# Mutating a helical minibinder against a bacterial DUF5675 protein

A glutamate stood out on the target helix at the centre of this site, ringed by serine, arginine and asparagine side chains from the starting binder. The target was a bacterial DUF5675 domain-containing protein, and the binder was a 66-residue minibinder that met it with two helices. All structures and binding effects described here were predicted by computation, and none was measured.

Target sequence: MHLLLTRRWFTLNSTIGDLTLDGQWLCFILEDVVRPSEAPKVYGATAIPYGCYEIALTHSPRFGRILPLLVGVPGFEGVRIHPGNTARDTEGCLLPGHSRTLDAVGQSRLAFASLFARLESAKLRAEKLTIEIVKG

Starting binder sequence: SVEEAIETAYRMFMSYMRNIEEMVEEYEEARENGELTEDMLEGIEQLLQVMMEDMREFMEKIRRAA

Predicted starting complex, target first:
């Protein structure tokens, strides 16, 4: 299962993109600000580098449940997909939603449940889970 | 084995049902708070369709391997 995150909407406060599977739109993803590689990181407010990452389903002590984890993200630890609606909730993570507004997504818990069901099913079939992040 | 494939199909179904339950809980909460949107029901319906297609495709693979 190979997910494609296409970053499309960039503001001073956040980044929003389209998450697709085989050309089918799944949800929006809200992230922190995309910064030039030469710029200093802003802790808890910097989007992860473009690239392809493996997804592992692992327990999160912070959330008390299994969540998707992006493995091996350069310069970042604990990058997960989890529910949250605003840029303030990102803290370096990826927040799914079914609608978007300025620096926010809506229905994040619904969008997450839908996405997580697909990831769990693919994992049960022993499929490798990956996400590729590109600029729109 | 057939036994492993049936176990996998059962686990896939139960995984979908667990996530659908979470979505239904969010739908009910939104309804109680007057925040319900038409898109929320569409999201649940879409996941049900995904489950049905995913389970059908899995069962087809098992039949072709037999």
């Amino acid at each position: 299962m190979h997910l494609l995150l296409t970053r499309r909407w960039f503001t001073l406060n956040s980044t929003i993109g389209d998450l697709t599977l085989d050309g089918q739109w799944l949800c929006f993803i809200l992230e922190d600000v995309v910064r030039p590689s030469e710029a200093p990181k802003v802790y808890g407010a910097t989007a992860i580098p473009y690239g392809c990452y493996e997804i592992a389903l692992t327990h999160s002590p912070r959330f008390g449940r299994i969540l998707p984890l992006l493995v091996g993200v350069p310069g970042f630890e604990g990058v997960r997909i989890h529910p949250g609606n605003t840029a303030r909730d990102t803290e370096g993570c990826l927040l799914p939603g079914h609608s978007r507004t300025l620096d926010a997504v809506g229905q994040s818990r619904l969008a997450f449940a839908s996405l997580f069901a697909r990831l769990e099913s693919a994992k049960l079939r022993a499929e490798k889970l990956t996400i590729e992040i590109v600029k729109g | 084995s057939v036994e492993e494939a049936i176990e996998t199909a059962y686990r896939m179904f139960m995984s979908y049902m667990r996530n659908i339950e979470e979505m239904v809980e969010e739908y009910e909460e939104a309804r109680e708070n007057g925040e319900l949107t038409e898109d929320m029901l569409e999201g649940i319906e879409q996941l049900l369709q995904v489950m049905m297609e995913d389970m059908r495709e899995f069962m087809e693979k098992i039949r072709r391997a037999a």

That glutamate, E120, shared its helix with the target's small A113, S114 and A117, flanked by R109 and L110 at one end and L124 and R125 at the other. Each round was compared with the reference, the best design up to that point.

## Round 1: L47T

L47T, in binder helix 2, was predicted to be severely damaging. The leucine had packed against target S114 and A117, whereas the threonine variant could not be placed reliably. In this background, the shorter, more polar side chain may have given up needed hydrophobic contact.

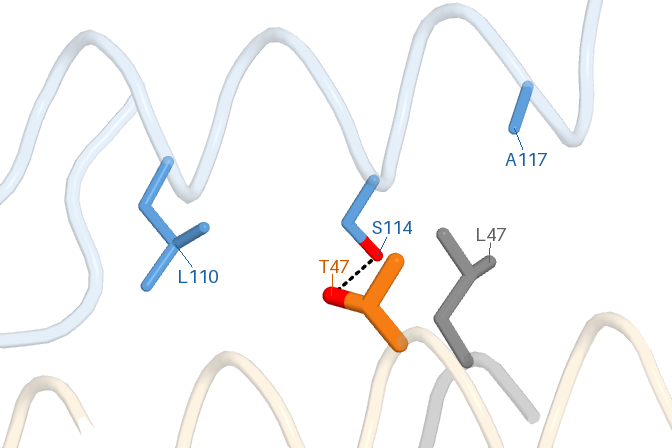
L47T beside target L110, S114 and A117, with the old side chain in gray, the new one in orange and target residues in blue. The close-ups each come from a single predicted structure, whose polar contacts are dashed; the discussion ignores those that don't recur across predictions.

## Round 2: M12R/S15P

With M12R/S15P in helix 1, predicted affinity decreased sharply. Binder M12 had rested on target L124 and R125, and S15 had hydrogen-bonded to target E120. No dependable complex emerged for the variant. Proline could have disrupted the helix, and arginine could have been repelled by R125, but the two effects were not separated.

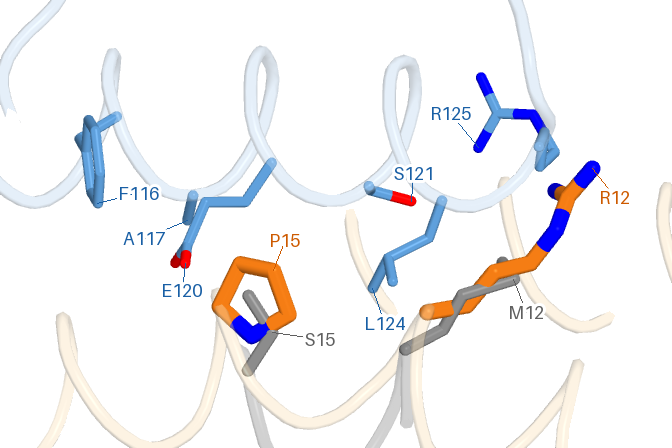
M12R/S15P laid onto the reference pose, near target E120, L124 and R125.

## Round 3: N19G/E22V

The helix 1 pair N19G/E22V made the modelled interaction stronger and was carried into the reference. Binder N19 had packed against target A117 and hydrogen-bonded to E120, while glycine only grazed A113 and A117. Binder position 22 exchanged a salt bridge with target R65 for valine packing on A113.

Elsewhere, binder E29 lost its salt bridge to target R109, and binder D54 its hydrogen bond to S121. A closer, less polar fit over the target's alanines may have outweighed these losses, though neither mutation could be credited alone.

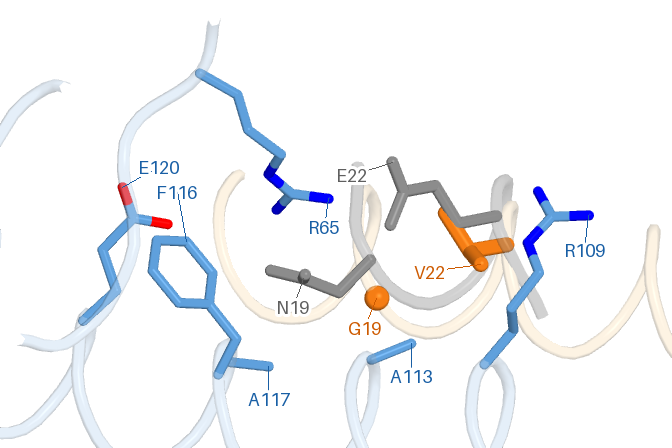
N19G/E22V with target R65, A113, A117 and E120.

## Round 4: R18N/E26Y

R18N/E26Y, also in helix 1, left the modelled interaction far weaker. In the reference, binder R18 formed a salt bridge with target E120, and binder E26 formed one with R109 while also lying against L110. The variant had no trustworthy placement. Both replacements were neutral, so lost charge pairing was a plausible cause.

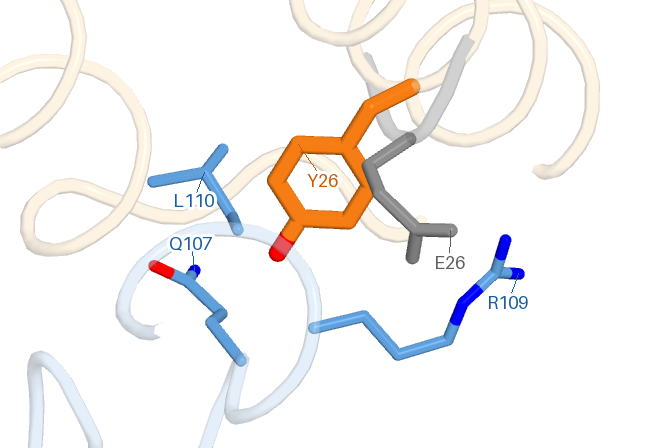
E26Y overlaid on the reference pose, with target Q107, R109 and L110.

## Round 5: M12P/F58L

A large decrease in predicted affinity followed M12P/F58L. From opposite binder helices, M12 and F58 had converged on target R125, with M12 also covering L124. The variant's binding mode was unresolved. Proline lacks the backbone hydrogen a helix needs and was the likelier culprit, although losing the aromatic ring may have contributed.

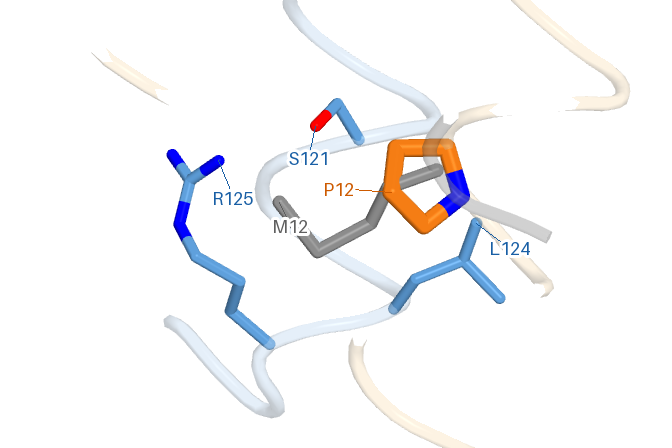
M12P superimposed on the reference pose, beside target S121, L124 and R125.

## Round 6: R11I/Q46L

R11I/Q46L was predicted to be highly damaging. R11, in binder helix 1, had leaned on target L124, while Q46, in helix 2, had only brushed target Q24, W25 and R118. No convincing pose was found with hydrophobic residues at these positions, and the modest old contacts did not explain so large an effect.

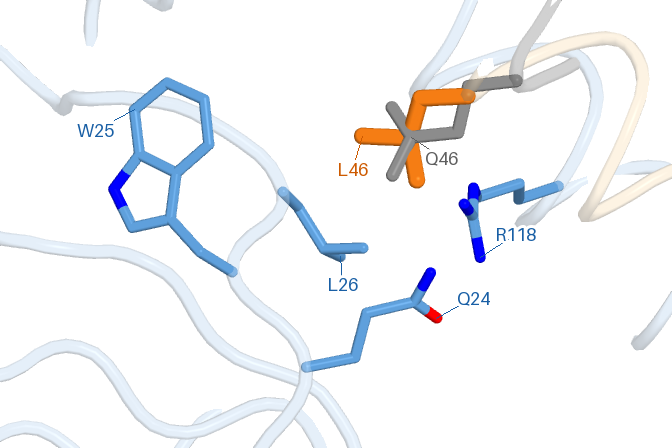
Q46L laid onto the reference pose, with target Q24, W25, L26 and R118.

## Round 7: L47T

L47T, now tried on the N19G/E22V background, again greatly decreased predicted affinity. Binder L47 had still been sitting against target S114 and A117, and the variant's position was once more uncertain. The helix 1 changes apparently did not make up for the lost leucine packing.

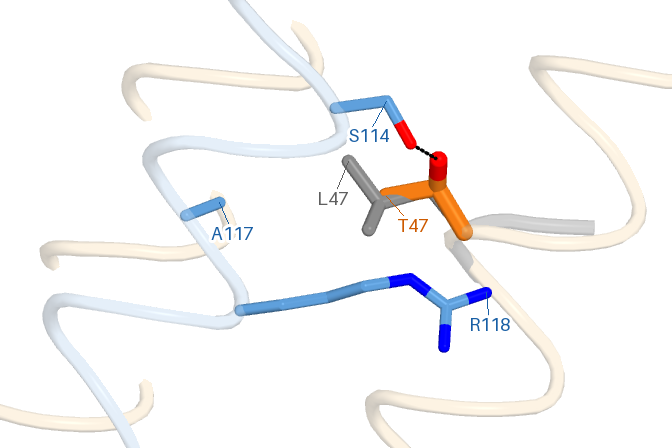
L47T with target S114, A117 and R118.

## Round 8: S15A

S15A was predicted to be advantageous and joined the reference. This helix 1 serine had hydrogen-bonded to target E120 and to the backbone of A117; alanine kept only the packing against E120. Alanine favors helices and is cheaper to bury than a hydroxyl, which may have been worth more than those bonds.

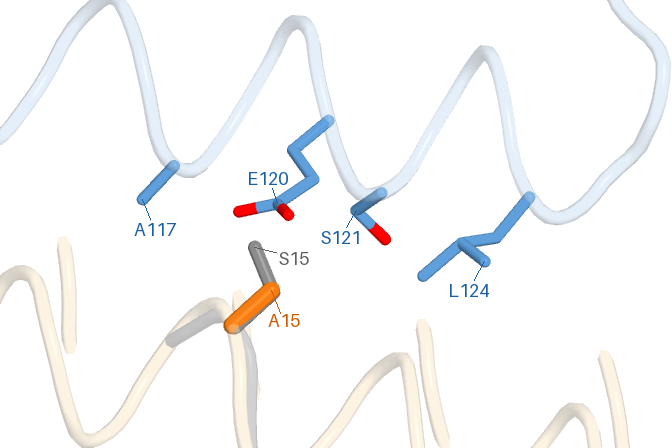
S15A among target A117, E120, S121 and L124.

## Round 9: V50A

Predicted affinity increased with V50A in helix 2, and the mutation was kept. Valine had packed against target R118, which alanine scarcely reached. Binder Q46 gained a hydrogen bond to the backbone of target W25, while binder Y16 lost its packing on A117. Less bulk may have let helix 2 settle toward the target strand.

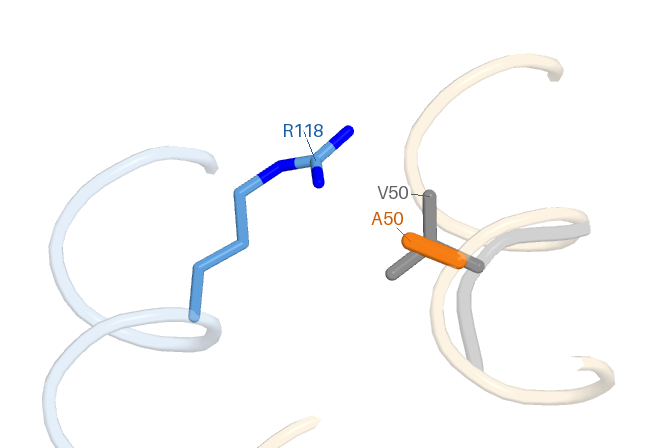
V50A next to target R118.

## Round 10: R11Q/A15L

Under R11Q/A15L, the modelled interaction became much weaker. Binder R11 had contacted target L124, and A15 had fitted against E120, but the variant could not be positioned with confidence. Leucine may have been too large for a space that accepted serine and alanine, although a cost from R11Q could not be excluded.

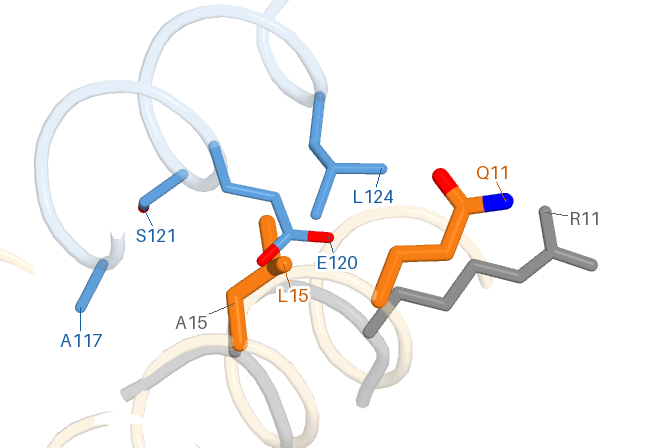
R11Q/A15L overlaid on the reference pose, with target A117, E120, S121 and L124.

## Round 11: G43A/L47T

G43A/L47T, in helix 2, increased predicted affinity, and both mutations entered the reference. Binder A43 packed against target H98, which glycine had hardly touched. T47 gave up leucine's contact with target A117 but stayed against S114 and hydrogen-bonded to it. Binder Y16 gained packing on target A117 and R118.

The contrast with rounds 1 and 7 suggested that threonine depended on its surroundings. A43 and Y16 may have supplied the packing it lacked, but S15A and V50A had also arrived since then, and G43A was never tested alone.

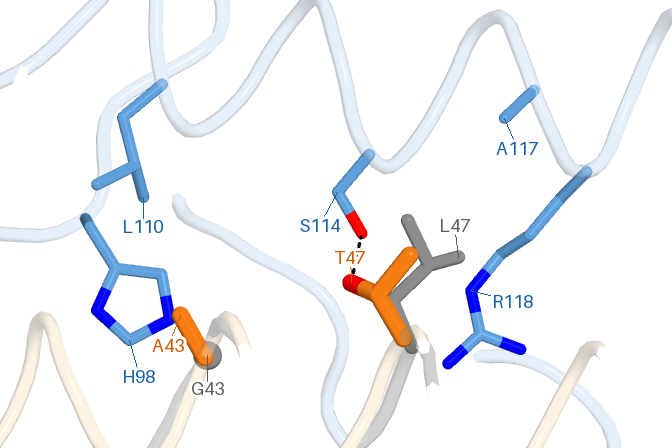
G43A/L47T facing target H98, S114, A117 and R118.

## Round 12: M23W/T47L

M23W/T47L was predicted to be strongly damaging. M23, in binder helix 1, had spanned target L110 and S114, whereas tryptophan kept only L110. The restored L47 touched S114 without a hydrogen bond.

Packing was also lost between binder T8, Y16 and M40 and target L124, R118 and Q107, respectively. New contacts from binder V22 and E25 to target R109, and from Q46 to the target's L26 backbone, did not compensate. The added bulk may have shifted the whole binder.

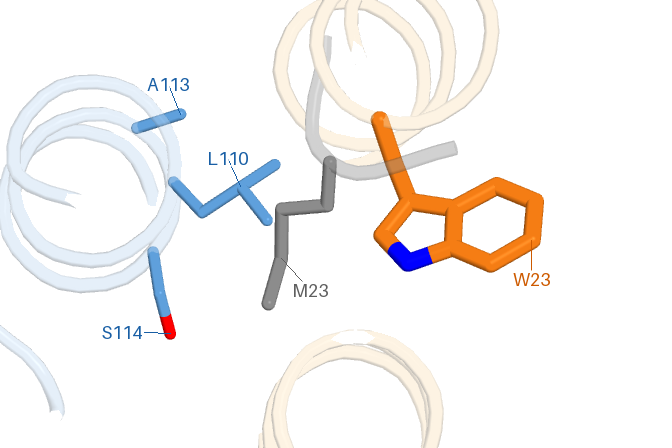
M23W beside target L110, A113 and S114.

## Round 13: T8I/R11K

T8I/R11K, early in helix 1, was predicted to be tolerated, and the reference stayed as it was. Both positions packed against target L124 before and after. Lysine preserved arginine's charge and long aliphatic stem, which probably let it fill the same role.

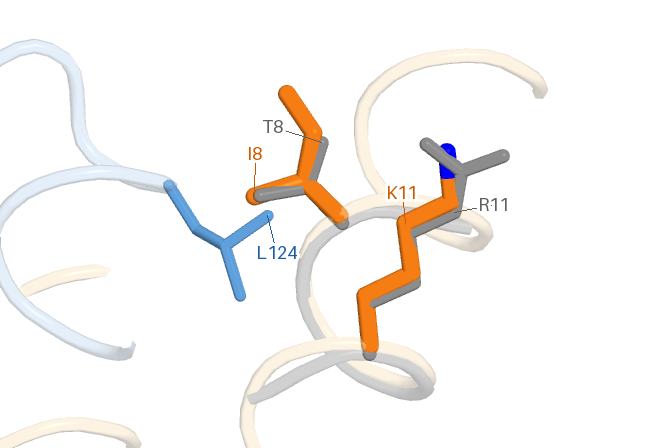
T8I/R11K with target L124.

## Round 14: T8I

On its own, T8I left predicted affinity essentially unchanged and was not adopted. Isoleucine lay against target L124 as threonine had, suggesting that either branched side chain sufficed at this edge of the interface.

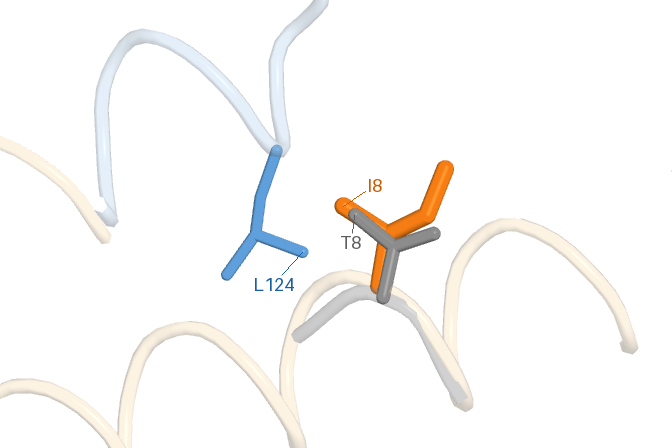
T8I next to target L124.

## Round 15: T8I/Q46D

With T8I/Q46D, the modelled interaction was about as strong as before, so the reference was retained. Binder I8 still met target L124. D46 lost glutamine's hydrogen bond to the target's W25 backbone and only skimmed R118. That bond appeared dispensable, or was perhaps offset by weak attraction to the arginine.

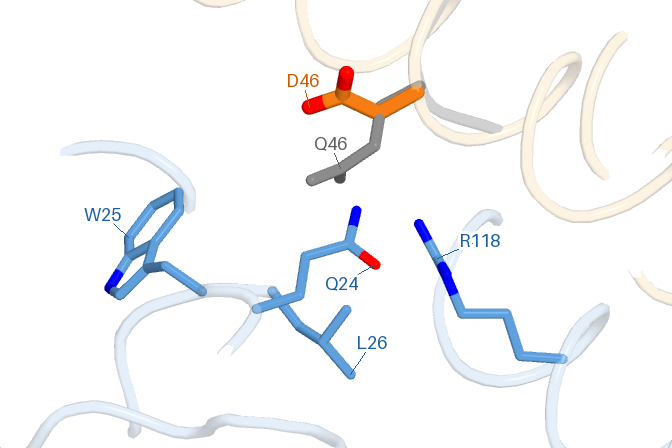
Q46D near target Q24, W25, L26 and R118.

## Round 16: F13A/Q46D

F13A/Q46D was predicted to be tolerated, with no clear gain, and was not carried forward. Position 13, in binder helix 1, made no persistent target contact as either residue. D46 again traded the bond to target W25 for a glancing contact with R118, supporting the idea that this position had some latitude.

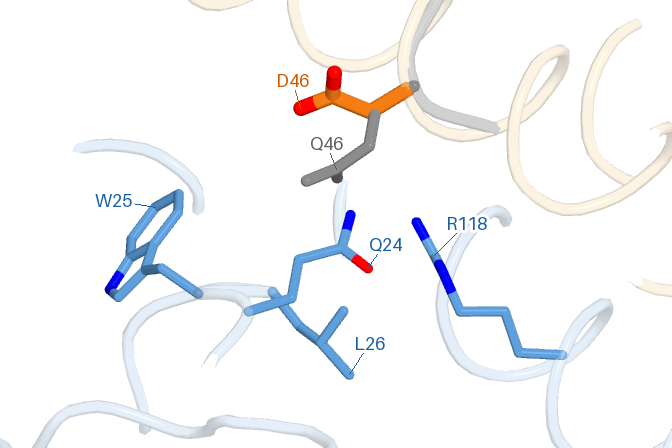
Q46D with target Q24, W25, L26 and R118.

## The final design

The best design came from round 11 and carried S15A/N19G/E22V/G43A/L47T/V50A. Its modelled interaction was far stronger than that of the starting binder, and its interface was predicted with confidence.

Final binder sequence: SVEEAIETAYRMFMAYMRGIEVMVEEYEEARENGELTEDMLEAIEQTLQAMMEDMREFMEKIRRAA

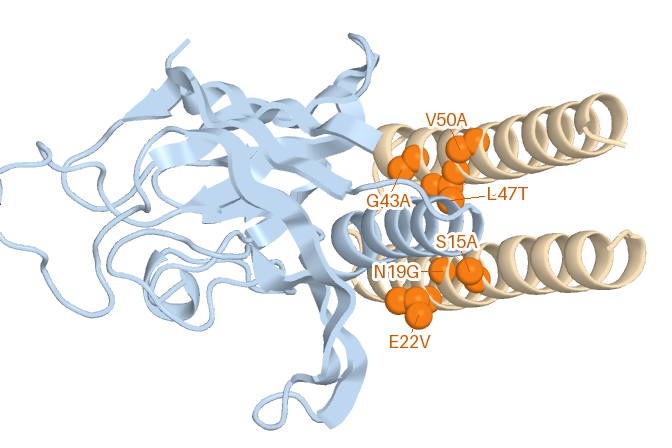
The whole final complex, with the target in pale blue, the binder in pale orange and side chains that differ from the start as orange spheres.

## What the predictions favored

The predictions favored small or compact residues facing the middle of the target helix: binder A15, the G19/V22 pair and A50. They also favored binder A43 against target H98 together with T47 hydrogen-bonded to S114, although L47T alone was predicted to be very damaging in earlier backgrounds.

Larger side chains surrounded this centre. Binder M12 and F58 covered the target's L124/R125 end, Y16 lay across A117, R118 and S121, and M23 and M40 packed against L110. Binder R18, E26 and D54 supplied complementary charges for target E120, R109 and R125, respectively. Binder positions 8, 11, 13 and 46 accepted isoleucine, lysine, alanine and aspartate, in that order.

The changes to avoid, all inferred from paired mutations, were prolines in helix 1, extra bulk at binder positions 15 and 23, neutral replacements for R18 and E26, and hydrophobic residues at 11 and 46 together. Overall, the modelled target preferred intact helices fitting closely at the centre, framed by hydrophobic packing and matched charges.